A leucine in a loop of the head-tail adaptor protein from Rhodobacterales stands out at this site, with the first and third helices of a 93-residue minibinder gathered around it. Nearby, the target's strands offer hydrophobic side chains, exposed backbone and several arginines. All structures and shifts in binding described here are computed, and none has been checked by experiment.

Target sequence: MRAGKLQHRIQIERAHVLVDDYGIGRESWLPILTTRAELKEASTTEFLTGTGEMDNRKAVFLIRYPLVQITTADRLVMDGKAYNIVGLAEIGRRKGLEIRVIAA

Starting binder, the first parent sequence: NEEENAAELAEMTEEEVQEQVDVYQGVLKMLKKIVKKAGDNRENVINVYYLVALTTSHVKLYAAKFKQFDAILDELKKLLKELKRMYEEIEAQ

Predicted complex (target, then binder):
């Protein structure tokens, strides 16, 4: 069923810090996982259109349970846009993971 | 555990595997640059070591089933050896 199909490509990124030549820590993001996701909180097709600017800036994604552990300190990137992860919920017993995000 | 990991790996399509390979190939390029940039700065060499080790642990999960990750894993192990040598030189100062 199309609603159950994982149609969106997402990337999970983890932050790291390196000290520059001036002694200042600089945060950067490193990819840790790419996977396919279902976008679950699309109450309208507008949220799914990929217009780049989301009206409410909130979304819920569903992925297959990941091999790599994801935390709320990680971020989600889709279509070049970064989202902060604000919630994670396991679905079933290692069947899936719900990722609740808000636009960065 | 390895049995649950094997089941999750078995669900990956060929396209999904290739997408993950491409991501880690890009990460490897980034890590090579980061290793050079760490230079003789002790804190950065330590932090980069942990970053490469984390990436290595992730790639090992996929390499358990997919040979496409073997070359990436080998390169990551070389970076770890290089970082260990860099750290030893700093400590010898």
């Amino acid at each position: 069923m199309r609603a159950g199909k994982l149609q969106h490509r997402i990337q999970i990124e983890r932050a790291h810090v390196l000290v520059d030549d001036y002694g200042i820590g600089r945060e950067s993001w490193l990819p840790i996982l790419t996977t396919r996701a279902e976008l679950k909180e699309a109450s309208t097709t507008e949220f799914l259109t990929g217009t780049g600017e989301m009206d409410n800036r909130k979304a819920v994604f569903l992925i297959r349970y990941p091999l790599v552990q994801i935390t709320t300190a990680d971020r989600l990137v889709m279509d070049g846009k970064a989202y902060n992860i604000v919630g994670l919920a396991e679905i079933g017993r290692r069947k899936g993971l719900e990722i609740r995000v808000i636009a960065a | 555990n390895e049995e649950e990991n094997a089941a999750e790996l078995a669900e990956m399509t060929e396209e999904e595997v290739q997408e993950q390979v491409d991501v880690y190939q890009g990460v490897l390029k980034m890590l090579k640059k980061i290793v050079k940039k760490a230079g003789d700065n002790r804190e950065n060499v330590i932090n980069v070591y942990y970053l490469v080790a984390l990436t290595t642990s992730h790639v090992k999960l996929y390499a358990a089933k997919f040979k496409q990750f073997d070359a990436i894993l080998d390169e990551l192990k070389k970076l770890l050896k290089e970082l260990k040598r860099m750290y030893e030189e700093i400590e010898a100062q």

Due to Y24E, in helix 2, the predicted interaction is severely undermined. The tyrosine hydrogen-bonds to the backbone of target I32, whereas the glutamate design cannot be placed reliably on the target. A short, charged side chain may suit this hydrophobic stretch poorly, but there are no new contacts to interpret.

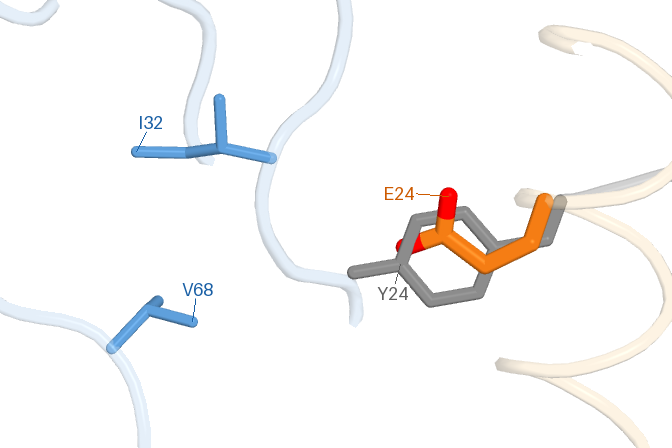
Y24E, with the old side chain in gray, the new one in orange, and target I32 and V68 in blue. Each close-up shows one of several predicted models, with close polar atoms joined by dashes; only those that persist from model to model count as bonds in the text.

In silico, E16A should sharply lower affinity for the target. This helix 2 glutamate forms a salt bridge with target R64, while alanine finds no lasting partner. Binder E4 also stops resting against target R94, so the cost may extend beyond the edited position.

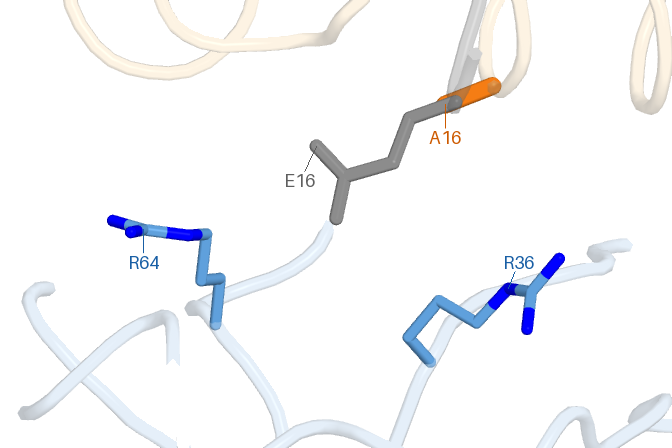
E16A beside target R36 and R64.

Q20W probably leaves the binder holding the target far less tightly, by prediction. Tryptophan lies against target L33 and T34 but gives up the glutamine's hydrogen bond to the T34 backbone. The binder shifts: its Y62 gains contacts with target I32 and V68, while its E4 and N5 lose contacts with target R94 and L67, respectively. The ring seems too bulky for this part of helix 2.

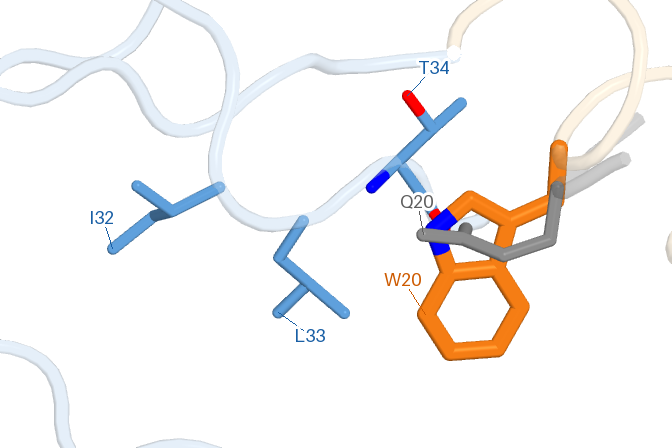
Q20W with target I32, L33 and T34.

When E8W is introduced into the parent sequence, modelled binding holds steady. This helix 1 position trades a salt bridge with target R94 for packing against R64 and L67, plus hydrogen bonds to R64 and the Y65 backbone. Binder E4 also pairs with target R93. The added contacts bring no clear net gain, and the edit is set aside.

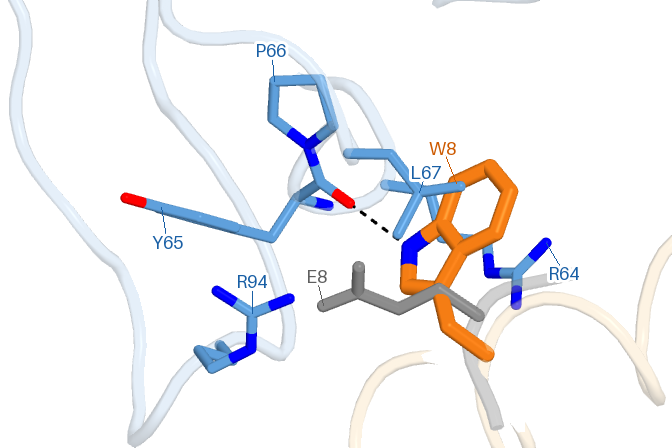
E8W among target R64, Y65, L67 and R94.

Due to E8L, the computed interaction is reinforced. Leucine likewise gives up the salt bridge with target R94, keeping contact with L67 and adding Y65. In helix 3, binder N47 gains a hydrogen bond to the backbone of target V17. A medium-sized hydrophobic side chain may fit the target's loop better than either glutamate or tryptophan. E8L joins the parent sequence.

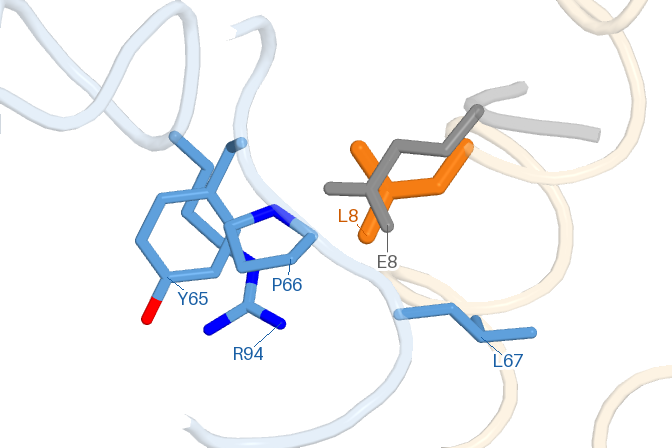
E8L among target Y65, P66, L67 and R94.

In silico, E43S should not alter affinity appreciably. The helix 3 glutamate leans on target V19, and the shorter serine makes no persistent contact. That packing appears to contribute little, and the parent sequence keeps E43.

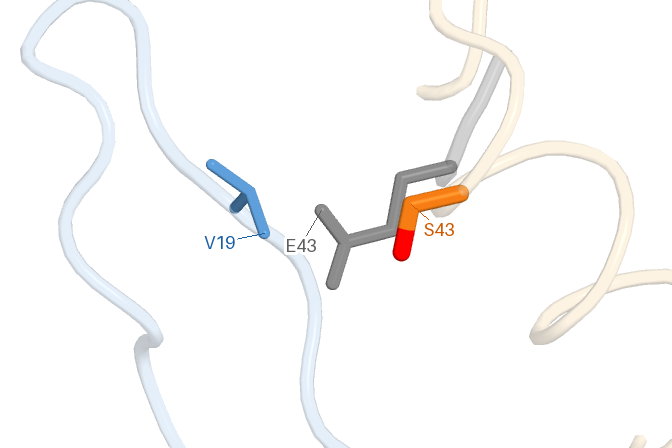
E43S near target V19.

E19L probably leaves predicted binding about as tight as before. Salt bridges from helix 2 to target R9 and R36 give way to packing against T35, while binder E11 and E16 make new contacts with target R64. These gains may offset the lost ion pairs, which are often worth little when exposed to water. The edit is not carried forward.

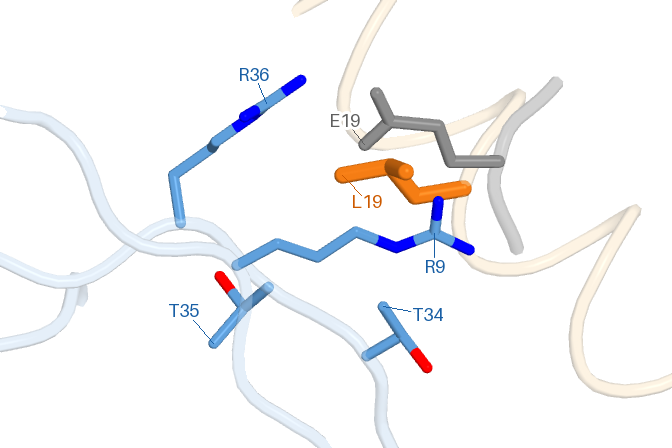
E19L with target R9, T35 and R36.

When V27W enters the parent sequence, computed binding declines steeply. The helix 2 valine nestles against target L30 and P31; tryptophan keeps L30 and hydrogen-bonds to the P31 backbone. However, binder Y24 loses its bond to target I32, and binder M30 and N44 lose their packing with target P31 and L18, respectively. The large ring likely wedges neighbouring contacts apart.

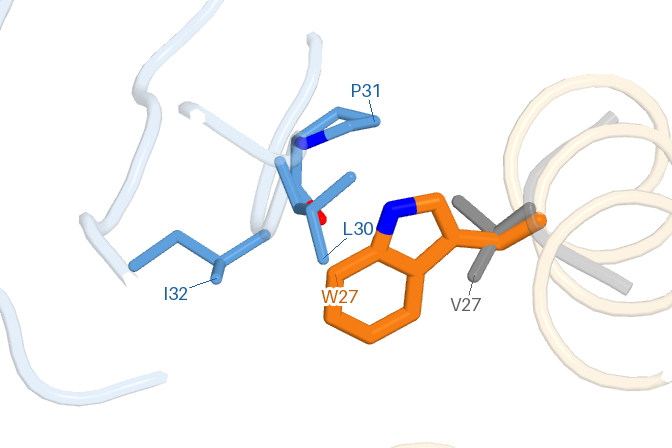
V27W against target L30, P31 and I32.

With K36R, the predicted interaction is undisturbed. Neither lysine nor arginine at this helix 2 position engages the target consistently, and the charge is conserved. The parent sequence retains lysine.

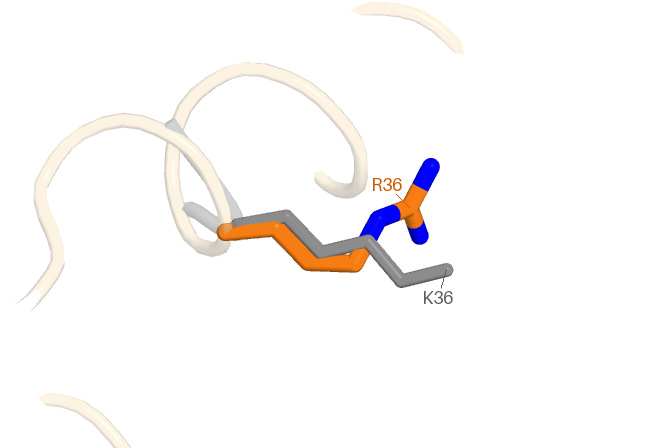
K36R, with no target residue close enough to draw.

In silico, E16Y should leave affinity about where it is. The salt bridge to target R64 disappears, and tyrosine only grazes L33 and T35. Binder E11 now pairs with target K95 and binder M12 meets target L67, though binder H58 leaves target I32. The bridge is thus replaceable, perhaps through compensation that the alanine design lacks. E16 stays.

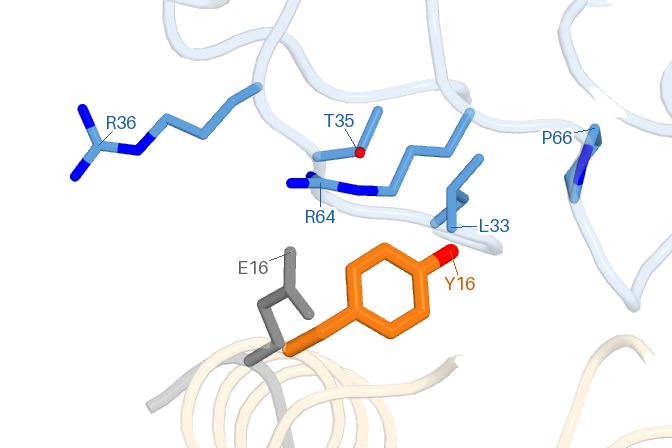
E16Y with target L33, T35 and R64.

L51I is expected to leave the binder attached just as tightly. In helix 3, leucine spans target H16 and L30, while its beta-branched isomer reaches only H16. Binder M30 also slips off target P31. These small packing losses seem tolerable, and the parent sequence is unchanged.

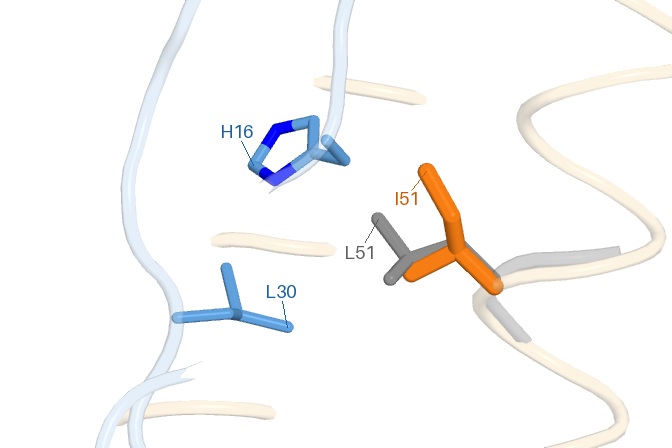
L51I beside target H16 and L30.

When M30I is introduced, modelled binding stays level. The helix 2 methionine covers target L30 and P31, and the shorter isoleucine keeps only L30. Binder I34 picks up target L18, possibly balancing the loss. Methionine is retained.

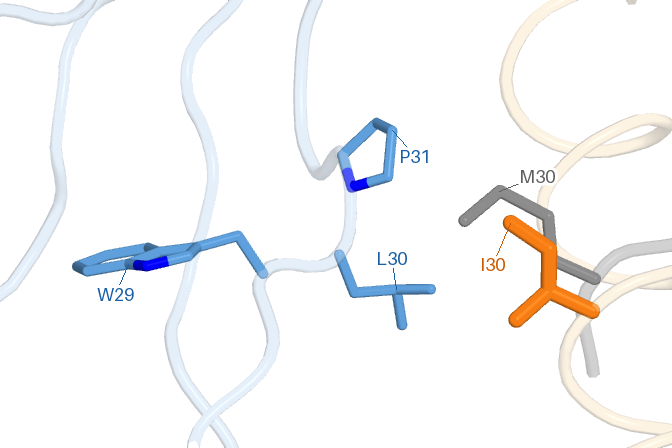
M30I near target W29, L30 and P31.

Due to E16K, the predicted interaction is undermined. A positive charge now sits near target R64 in place of the salt bridge, and binder V23 loses touch with target T34. Repulsion plausibly contributes, but charge alone cannot explain this position: tyrosine is tolerated, and alanine, tried before E8L, shows a larger drop.

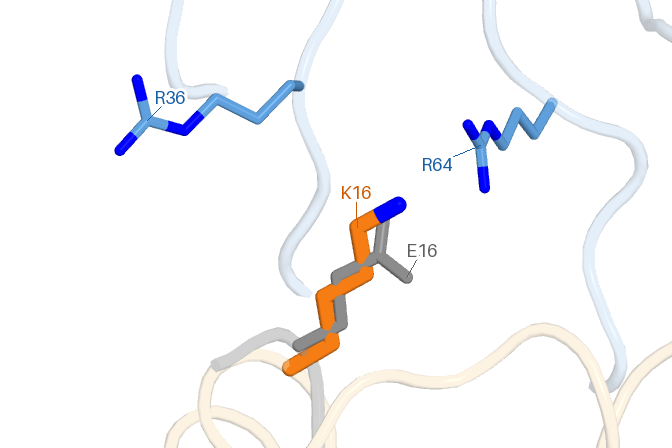
E16K beside target R36 and R64.

In silico, E4S should make little difference to affinity. Serine in helix 1 stays against target R94 and replaces the glutamate's salt bridge with a hydrogen bond. A neutral polar contact appears sufficient, though it offers no advantage, and E4 remains.

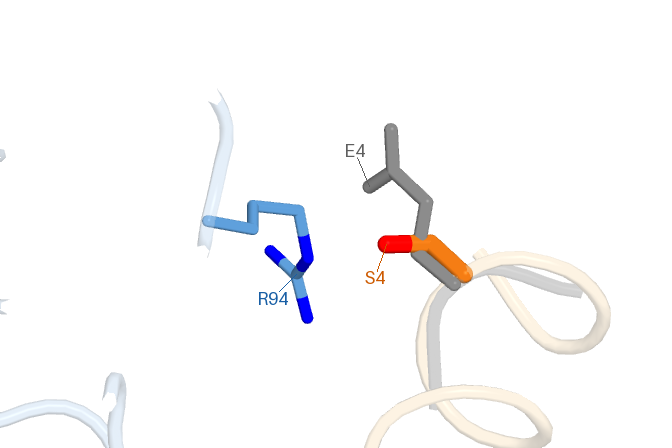
E4S next to target R94.

V23F probably leaves the binder gripping the target more tightly, according to the prediction. From helix 2, valine reaches only target T34, whereas phenylalanine spreads across Q11, P31, I32, L33 and T34. The flat ring likely buries strand surface that valine leaves open, and no contacts are lost elsewhere. V23F joins E8L in the parent sequence.

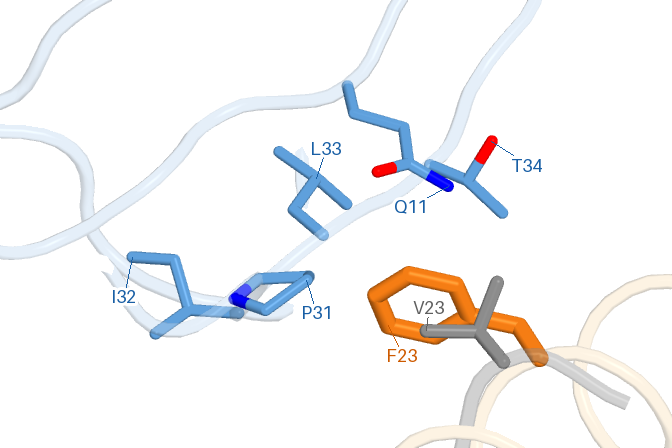
V23F with target Q11, P31, I32, L33 and T34.

When F23I is introduced into this parent sequence, computed binding falls sharply. Isoleucine, like valine, touches only target T34, and binder N47 loses its hydrogen bond to the backbone of target V17. Hydrophobicity alone seems insufficient here without the ring's reach and shape.

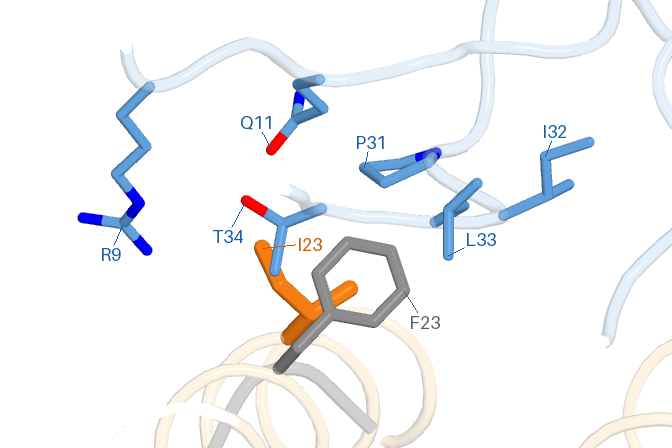
F23I with target R9, Q11 and P31 through T34.

With Q20S, the modelled interaction is essentially undisturbed. Glutamine's hydrogen bond to the backbone of target T34 dwindles to a glancing contact, while binder E19 settles against target R9. Serine and tryptophan both lose that bond, which points to bulk as the likelier problem with tryptophan. The parent sequence keeps Q20.

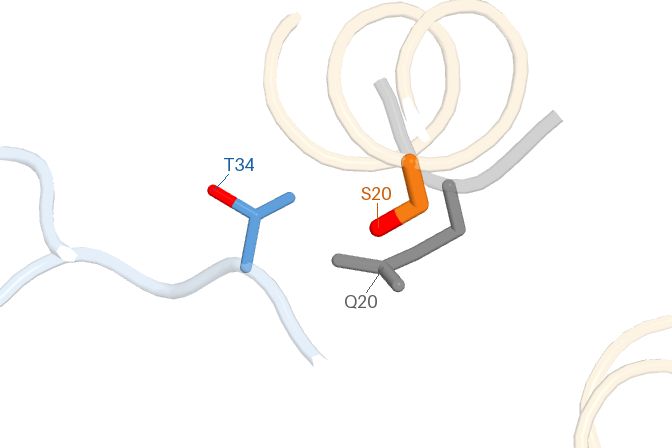
Q20S next to target T34.

In silico, E4Q should not noticeably change affinity. Glutamine still rests on target R94 but lacks the salt bridges to R93 and R94, and binder N5 loses its hydrogen bond to target R94. As with serine, the negative charge appears dispensable. The edit is not kept.

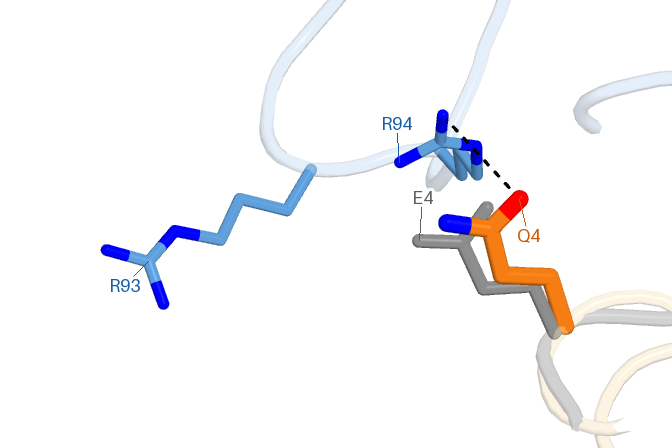
E4Q beside target R93 and R94.

The best design overall is E8L/V23F, which has a confidently modelled interface and is predicted to bind far better than the start.

Final sequence: NEEENAALLAEMTEEEVQEQVDFYQGVLKMLKKIVKKAGDNRENVINVYYLVALTTSHVKLYAAKFKQFDAILDELKKLLKELKRMYEEIEAQ

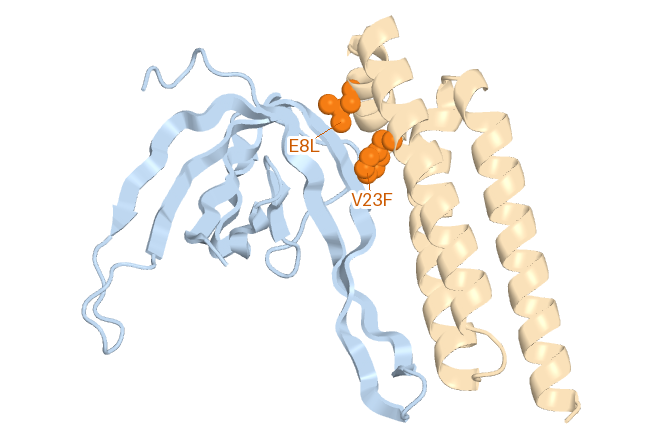
The final complex, with the target in pale blue, the binder in pale orange, and the side chains that differ from the start as orange spheres.

For this target, the predictions favor hydrophobic side chains sized to their surroundings: leucine at binder position 8 against target Y65 and L67, phenylalanine at 23 across target Q11 and P31 through T34, and a compact valine at 27 against target L30 and P31. They also favor keeping binder Y24, which bonds to the target backbone, and glutamate at 16 opposite target R64, although tyrosine serves about as well there.

Binder positions 4, 19, 30, 36, 43 and 51 tolerate the edits tried singly, and position 20 accepts either glutamine or serine. The changes to avoid, by prediction, are tryptophan at 20 or 27, a beta-branched side chain in place of the ring at 23, glutamate at 24, and alanine or lysine at 16.